# Shaping a nanobody against a YgjP-like metallopeptidase domain

The surface covered by this nanobody lay across several helices and adjoining loops of a YgjP-like metallopeptidase domain-containing protein from *Clostridioides difficile*. It mixed hydrophobic side chains with polar and charged ones. All structures and binding effects described here were model predictions, and experiments might show otherwise.

Target sequence: MKDILKKWYKSESEKIVIEKLQKLKNKSEIMNSLTPACIKVKEQNKRWGSCTSKGNIYINSKISMTRPKSIEYILVHEFSHLVHMNHSKEFYKFVGRIMPSYKEEEVWLKNNSYKLKL

Starting nanobody: QVQLVESGGGSVQAGGSLRLSCAASGSVSSLGGMGWFRQAPGKEREGVAALRTSDGSTYYANSVKGRFTVSLDNAKNTVYLQMNSLKPEDTALYYCAAIKVRLRRPTLGIVYAYWGQGTQVTVSA

The two are predicted to dock like this:
């Protein structure tokens, strides 16, 4: 029973990621030009997403539980790590060129992430 | 972790040629793409030429198409920019740039993470 719900939940999050990513690629040449080594949805306890130095992107299976604009920001954030691994000034400048409204979502997630991390 | 060093800049009269070189400290085969950018005084930096390292495909800004050629020498870990029929408006500081992640196509977009210090090109009338 619990495993069936987890499978359904992950599958729904994968559909959301595919849809949101395609929309981002359609409106952003930067997003369209970047190719991660892989992108996968998985359960994570502490983070909405991650990006390894080899270009593997993992998105938290709980992303279906947050608002659509925040999902967009999470994807842009992790794709930006393909270019800038650290949260430097250059990283956020890069994020802002893709998603100018990102600061609004950063604030929203900071205020609401503790309720959704688990 | 990737260091890029440009060379080959200088002064030349209009109609002349220069070849810029960009030596990479790491293997260029581990890079996804490389590009040349330039910045004239008082202007925004602009893309000039790009190369995707996986297949050698290239892309050029309209202002340099037909005059500039970007190429890669894997054995020397060096990217070249051959600049022919130079014009005064080509005067700028030229930067080499690189990205490790694979690109869908060569791009002049702002995706590059590693940058050289630049080499000056001055074209007199």
């Amino acid at each position: 029973m619990k495993d069936i719900l987890k499978k359904w939940y992950k599958s729904e999050s994968e559909k959301i990621v595919i849809e949101k990513l395609q929309k981002l690629k359609n409106k952003s040449e930067i997003m369209n030009s970047l190719t991660p080594a892989c992108i996968k949805v998985k359960e994570q306890n502490k983070r909405w997403g991650s990006c390894t130095s080899k270009g593997n992107i993992y998105i938290n299976s709980k992303i279906s539980m947050t608002r659509p604009k925040s999902i967009e920001y999470i994807l842009v954030h992790e794709f930006s790590h393909l270019v800038h691994m650290n949260h430097s000034k250059e990283f956020y400048k890069f994020v802002g060129r893709i998603m100018p409204s990102y600061k609004e979502e950063e604030v929203w997630l900071k205020n609401n992430s503790y309720k959704l991390k688990l | 972790q990737v260091q890029l060093v440009e060379s080959g800049g200088g002064s030349v009269q209009a109609g002349g040629s220069l070849r810029l070189s960009c030596a990479a400290s790491g293997s260029v085969s581990s890079l996804g793409g490389m590009g040349w950018f330039r910045q004239a005084p008082g202007k925004e930096r602009e893309g000039v030429a790009a190369l995707r390292t996986s297949d050698g495909s290239t892309y050029y800004a309209n202002s340099v198409k037909g005059r500039f050629t970007v190429s890669l020498d894997n054995a020397k870990n060096t990217v070249y920019l051959q600049m022919n029929s130079l014009k005064p408006e080509d005067t700028a500081l030229y930067y080499c740039a690189a990205i490790k992640v694979r690109l869908r196509r060569p791009t002049l977009g702002i995706v590059y993470a590693y940058w050289g210090q630049g080499t000056q090109v001055t074209v007199s009338a």

On the target, Glu29, Ile30, Asn32, Ser33, Leu82, Val83, Phe94 and Arg97 lay in helices, and Leu34, Thr35 and His84 in loops. Numbering is sequential along each chain and follows no antibody scheme. Every mutation was in the nanobody, in its CDR3 loop unless noted. The starting design, which could not be placed confidently on the target, served as the first lead.

## Trial 1: Position 111

Changing valine 111 to tyrosine was predicted to be harmful. Neither version had a reliable pose, so no contact could explain why the larger aromatic side chain fared worse. Valine stayed.

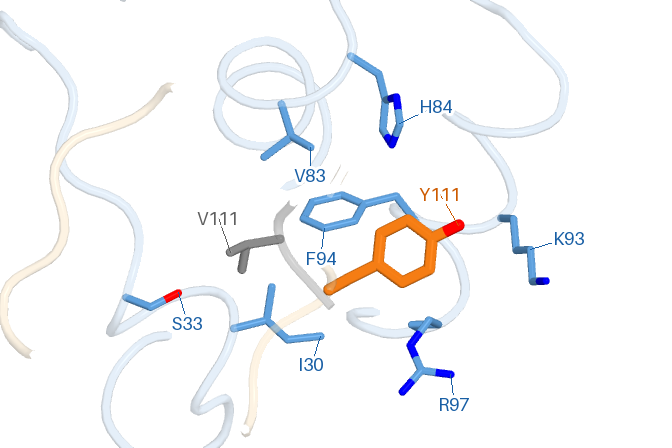
Valine 111 to tyrosine near target Ile30, Val83 and Phe94, with the old side chain gray, the new one orange and target residues blue. These views use one predicted model apiece and draw its polar contacts as dashes; the text counts only contacts that most of the models share.

## Trial 2: Position 110

Mutating isoleucine 110 to leucine was expected to enhance affinity. A defined pose emerged, with the backbone of Leu110 hydrogen bonded to target Arg97. Leucine branches farther from the backbone than isoleucine, which may have let the loop settle more easily. This variant became the current lead.

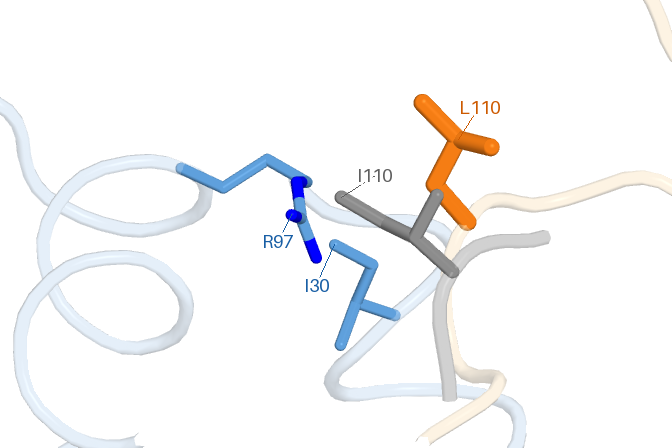
Isoleucine 110 to leucine, with target Ile30 and Arg97.

## Trial 3: Position 104

Replacing arginine 104 with glycine was predicted to be very harmful. Arginine had hydrogen bonded to target Asn32 and paired backbone to backbone with target Ser33. Glycine can form backbone bonds too, but its flexibility and lack of a side chain may have undermined the pairing. The pose became uncertain, and arginine was retained.

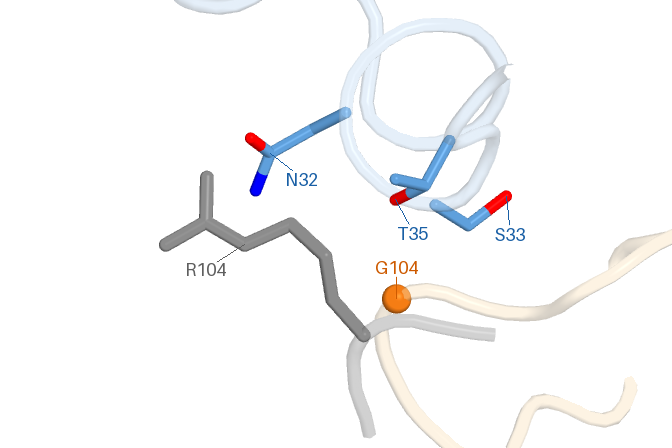
Arginine 104 to glycine, with target Asn32, Ser33 and Thr35.

## Trial 4: Position 101

The mutation of valine 101 to methionine was expected to reduce affinity. Valine had rested against target Leu82, whereas the variant had no dependable pose and was dropped. Both residues are hydrophobic, so valine's compact shape probably mattered.

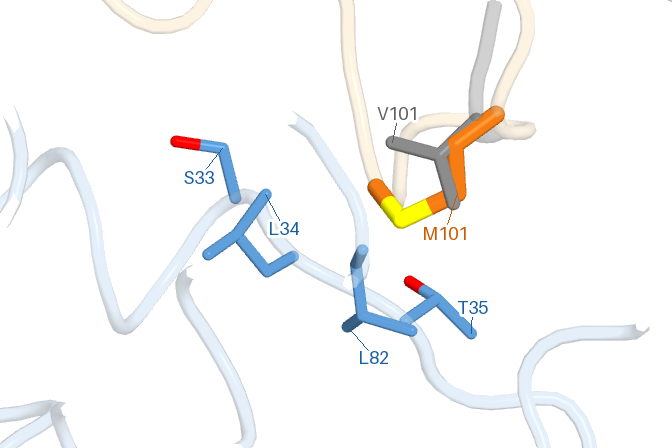
Valine 101 to methionine, with target Ser33, Leu34, Thr35 and Leu82.

## Trial 5: Positions 28, 99, 110 and 113

Valine 28 to isoleucine in CDR1, isoleucine 99 to alanine, leucine 110 to isoleucine and alanine 113 to asparagine were together predicted to be harmful. Val28 had made no lasting contact, Ile99 had grazed target Leu34 and Val83, and Ala113 had grazed target Val83 and His84. The variant lacked a clear pose and was discarded. Undoing Leu110, whose backbone bonded to target Arg97, was a plausible cause, though the effects could not be separated.

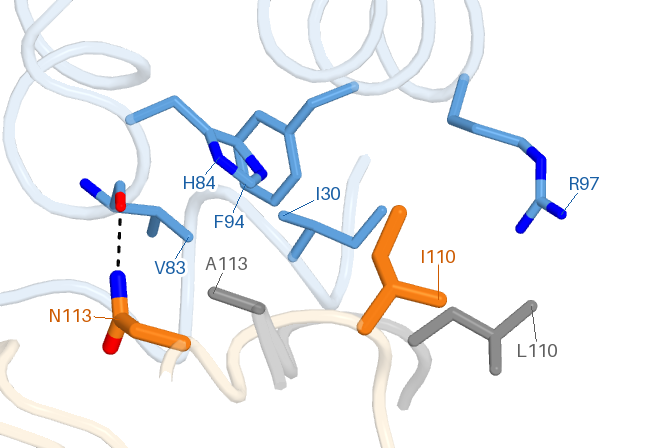
Leucine 110 to isoleucine and alanine 113 to asparagine, with target Ile30, Val83, His84 and Arg97.

## Trial 6: Position 113

On its own, alanine 113 to histidine was expected to reduce affinity. Alanine had only brushed target Val83 and His84, and histidine left the placement unresolved. A bulky polar ring may have fitted poorly there. The current lead stood.

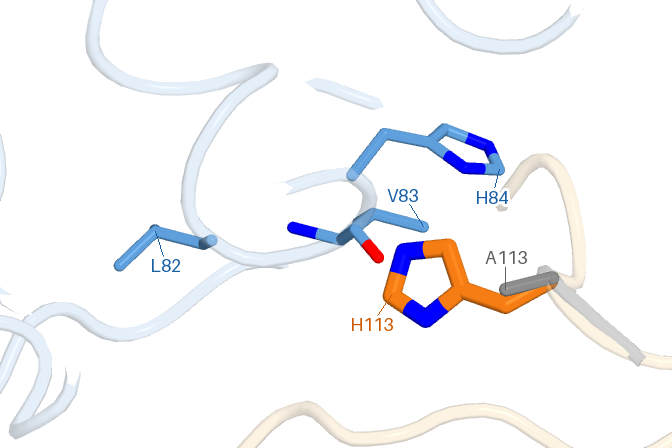
Alanine 113 to histidine, laid onto the earlier design's pose, with target Leu82, Val83 and His84.

## Trial 7: Position 105

Exchanging arginine 105 for phenylalanine was predicted to be helpful. Arginine had found no stable partner, but phenylalanine lay against target Glu29, Asn32 and Ser33. Even polar residues offer carbon atoms for packing, and a rigid ring probably covered them better than a mobile charged chain. Phe105 was carried forward.

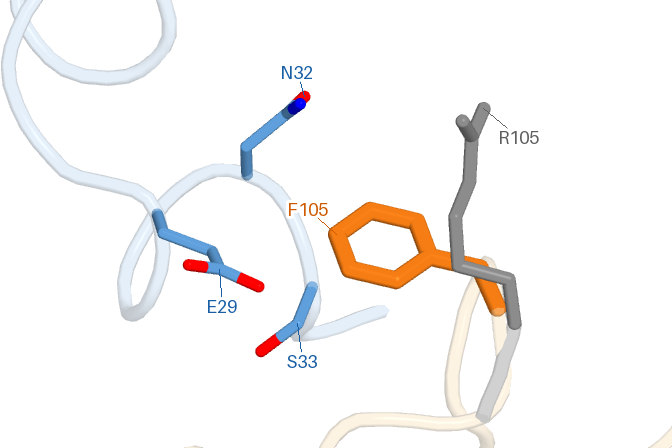
Arginine 105 to phenylalanine, with target Glu29, Asn32 and Ser33.

## Trial 8: Position 110

Leucine 110 to lysine was expected to enhance affinity. In the current lead, leucine had packed against target Arg97. Lysine preserved that packing, as its long hydrocarbon stem allows, and also made a backbone hydrogen bond to Arg97. Because that bond had earlier appeared with leucine, it explained the gain only in part. Lys110 joined the current lead.

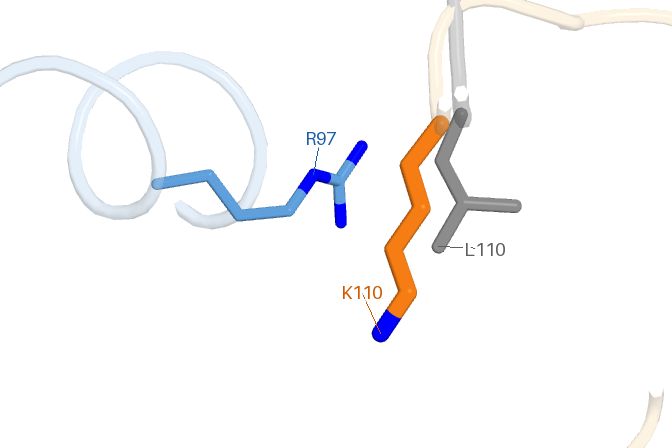
Leucine 110 to lysine, with target Arg97.

## Trial 9: Positions 101, 102, 105 and 111

Combining valine 101 to proline, arginine 102 to serine, phenylalanine 105 to tyrosine and valine 111 to phenylalanine was predicted to be severely harmful. All four original residues had engaged the target: Val101 at Leu82, Arg102 through backbone pairing with Thr35, Phe105 at Glu29, Asn32 and Ser33, and Val111 at Ile30. No credible pose remained, and the set was rejected without any one mutation being identified as the cause.

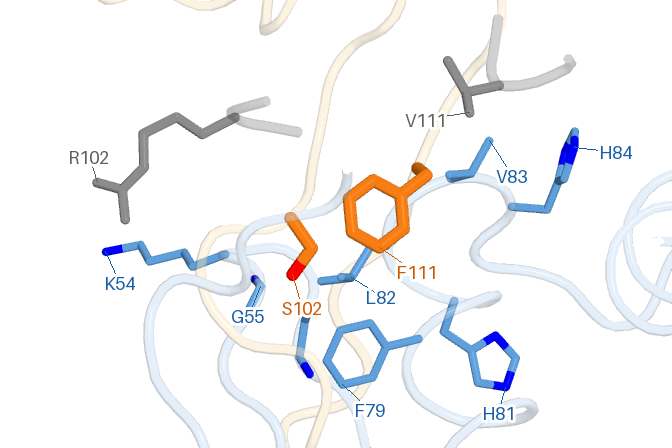
Valine 111 to phenylalanine and arginine 102 to serine, laid onto the earlier design's pose, with target residues including Phe79, Leu82 and Val83.

## Trial 10: Position 110

With lysine 110 changed to aspartate, affinity was expected to fall sharply. Lysine had packed and hydrogen bonded against target Arg97, while aspartate gave no settled pose. Although opposite in charge to Arg97, aspartate may have been too short to pack, or been repelled by target Glu29. Lysine remained.

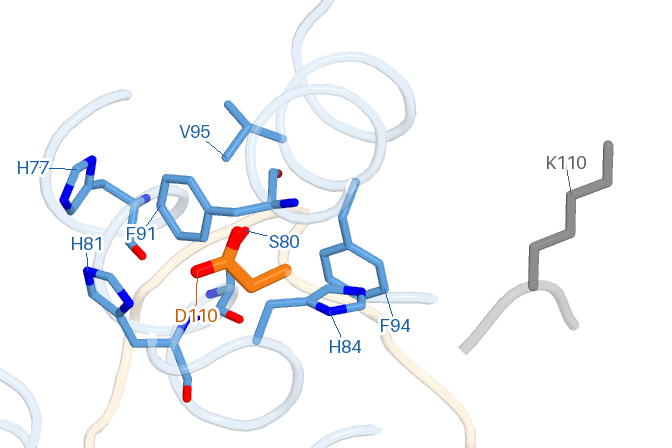
Lysine 110 to aspartate, laid onto the earlier design's pose, with target residues including His81, His84 and Phe94.

## Trial 11: Position 104

Arginine 104 to tyrosine was predicted to be highly harmful. Despite lying near the like charge of target Lys25, arginine had hydrogen bonded to target Asn32, including its backbone, and had both paired and packed with target Ser33. The variant could not be positioned reliably, suggesting that a stiff ring could not replace a long, flexible, positive side chain. It was set aside.

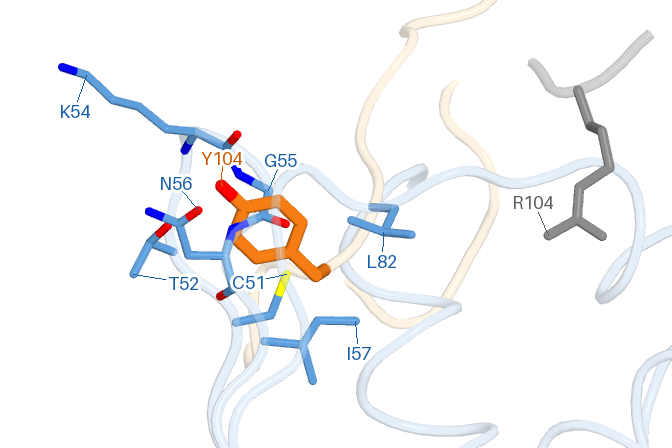
Arginine 104 to tyrosine, laid onto the earlier design's pose, with target residues including Thr52, Lys54 and Leu82.

## Trial 12: Positions 33, 104, 109 and 113

Glycine 33 to alanine in CDR1, arginine 104 to lysine, glycine 109 to alanine and alanine 113 to proline were jointly predicted to be helpful. Lys104 kept the pairing and packing with target Ser33, but lost the bonds to target Asn32 and the closeness to target Lys25. Pro113 packed against target Val83, which alanine had merely skimmed. Neither new alanine touched the target consistently, though both may have stiffened the nanobody.

Elsewhere, nanobody Leu103 shifted from target Ser33 to Leu34. Phe105 gained a backbone hydrogen bond to target Ser33 and left target Glu29, which nanobody Leu108 now touched. Lys110 stopped packing against target Arg97. All four mutations entered the current lead, and the credit belonged to the group.

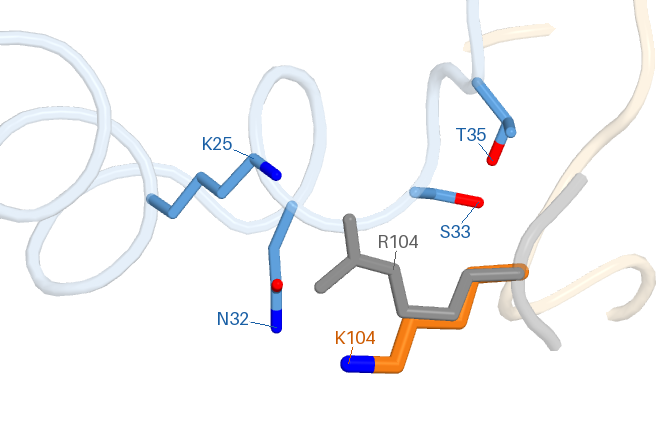
Arginine 104 to lysine, with target Lys25, Asn32, Ser33 and Thr35.

## Trial 13: Position 103

Substituting phenylalanine for leucine 103 was expected to reduce affinity greatly. The ring lay against target Ser33 instead of Leu34. Arg102 lost its backbone bond and packing with target Thr35, and Phe105 lost its backbone bond to Ser33. A new hydrogen bond from Lys104 to target Asn32 did not compensate. The larger residue seemed to dislodge its neighbors, so leucine stayed.

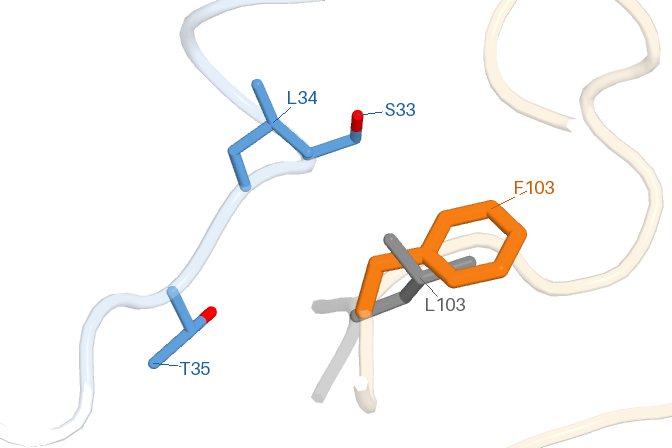
Leucine 103 to phenylalanine, with target Ser33, Leu34 and Thr35.

## Trial 14: Positions 104, 105, 109 and 110

Lysine 104 to arginine, phenylalanine 105 to arginine, alanine 109 to glycine and lysine 110 to isoleucine together were predicted to be very harmful. These reversions removed the ring beside target Asn32 and Ser33, along with the lysine at 104 that lay against Ser33. They also removed Lys110, which in the current lead formed a salt bridge with target Glu29, packed against target Ile30 and bonded through its backbone to target Arg97. Nanobody Ala33 and Pro113 were not enough to preserve a defined pose, and the variant was abandoned.

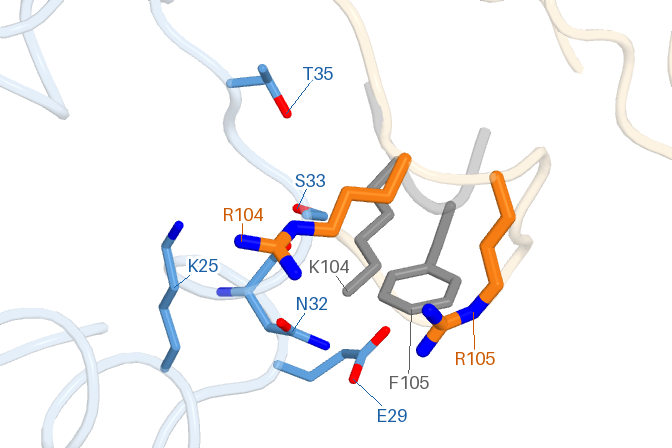
Lysine 104 to arginine and phenylalanine 105 to arginine, with target Lys25, Glu29, Asn32 and Ser33.

## Trial 15: Position 103

Leucine 103 to glutamine was expected to cause a large drop in affinity. Glutamine left target Leu34 to pack and hydrogen bond with target Ser33. Lys104 gained a bond to target Asn32, while Arg102 stopped packing against target Thr35. As with phenylalanine, the loss of leucine's fit against Leu34 apparently outweighed new hydrogen bonding. The current lead was unchanged.

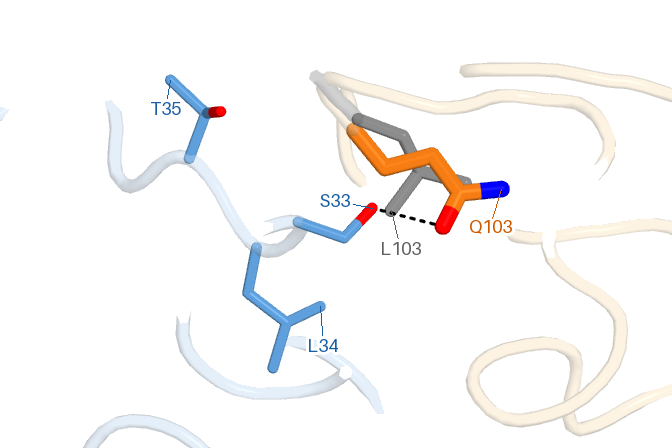
Leucine 103 to glutamine, with target Ser33, Leu34 and Thr35.

## Trial 16: Position 102

Trimming arginine 102 to glycine was predicted to be harmful. The backbone bond with target Thr35 survived, but the packing against it vanished. The side chain therefore seemed to contribute through contact or by restraining the backbone, and it was kept.

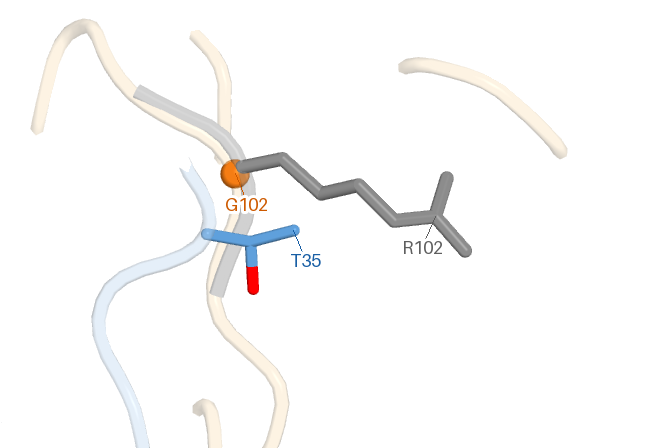
Arginine 102 to glycine, with target Thr35.

## Trial 17: Positions 101, 102, 110 and 111

Valine 101 to proline, arginine 102 to glycine, lysine 110 to isoleucine and valine 111 to alanine were collectively expected to reduce affinity markedly. The replaced residues had contacted target Leu82, Thr35, Glu29, Ile30 and Arg97, and the variant had no trustworthy pose. Weakening both ends of the loop's contact region probably contributed, though individual shares were unknown. The set was not adopted.

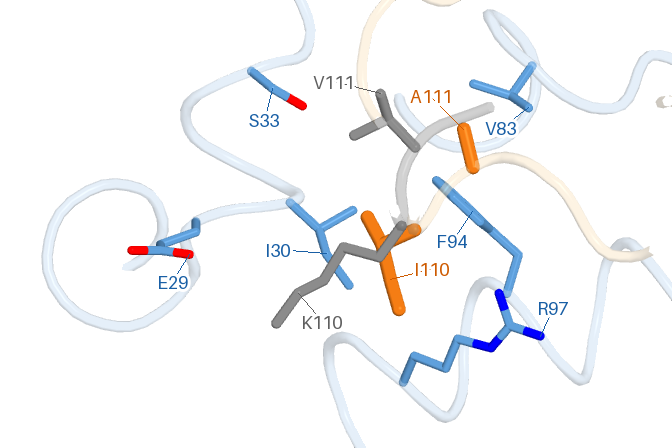
Lysine 110 to isoleucine and valine 111 to alanine, with target Glu29, Ile30, Val83 and Arg97.

## What the predictions favored

The best design came from trial 12. It had a confidently modeled interface and was predicted to be far better than the start, from which it differed by Ala33, Lys104, Phe105, Ala109, Lys110 and Pro113.

Final nanobody: QVQLVESGGGSVQAGGSLRLSCAASGSVSSLGAMGWFRQAPGKEREGVAALRTSDGSTYYANSVKGRFTVSLDNAKNTVYLQMNSLKPEDTALYYCAAIKVRLKFPTLAKVYPYWGQGTQVTVSA

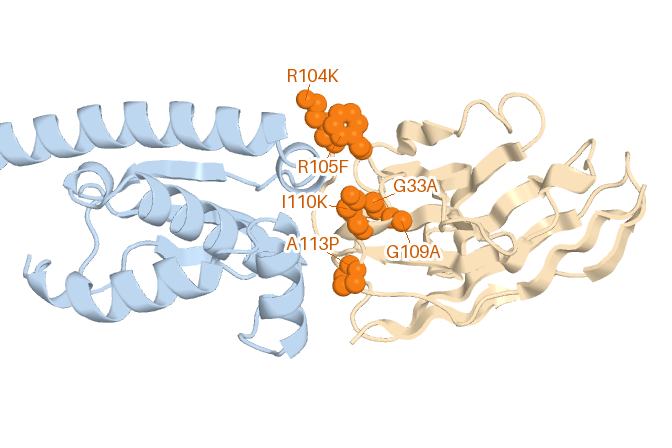
The whole final complex, with the target pale blue, the nanobody pale orange and side chains that differ from the start as orange spheres.

The predictions favored a CDR3 whose backbone, at positions 102, 104 and 105, hydrogen bonded along target Thr35 and Ser33. Side chains supported this stretch: arginine at 102 against Thr35, leucine at 103 against Leu34, a long positive residue at 104 against Ser33, and phenylalanine at 105 over Asn32 and Ser33.

Around it, the model favored compact hydrophobic residues, with Val101 against target Leu82, Val111 against target Ile30 and Pro113 against target Val83, although proline was tested only in a group. Leu108 rested against target Glu29. Lysine suited position 110, where it could bridge to Glu29, pack against Ile30 and offer its backbone to Arg97.

The predictions disfavored glycine at 102 or 104, larger side chains at 101 or 111, rings at 103 or 104, histidine at 113, and aspartate or isoleucine at 110. They also argued against trading the hydrophobic fit at 103 for an extra hydrogen bond.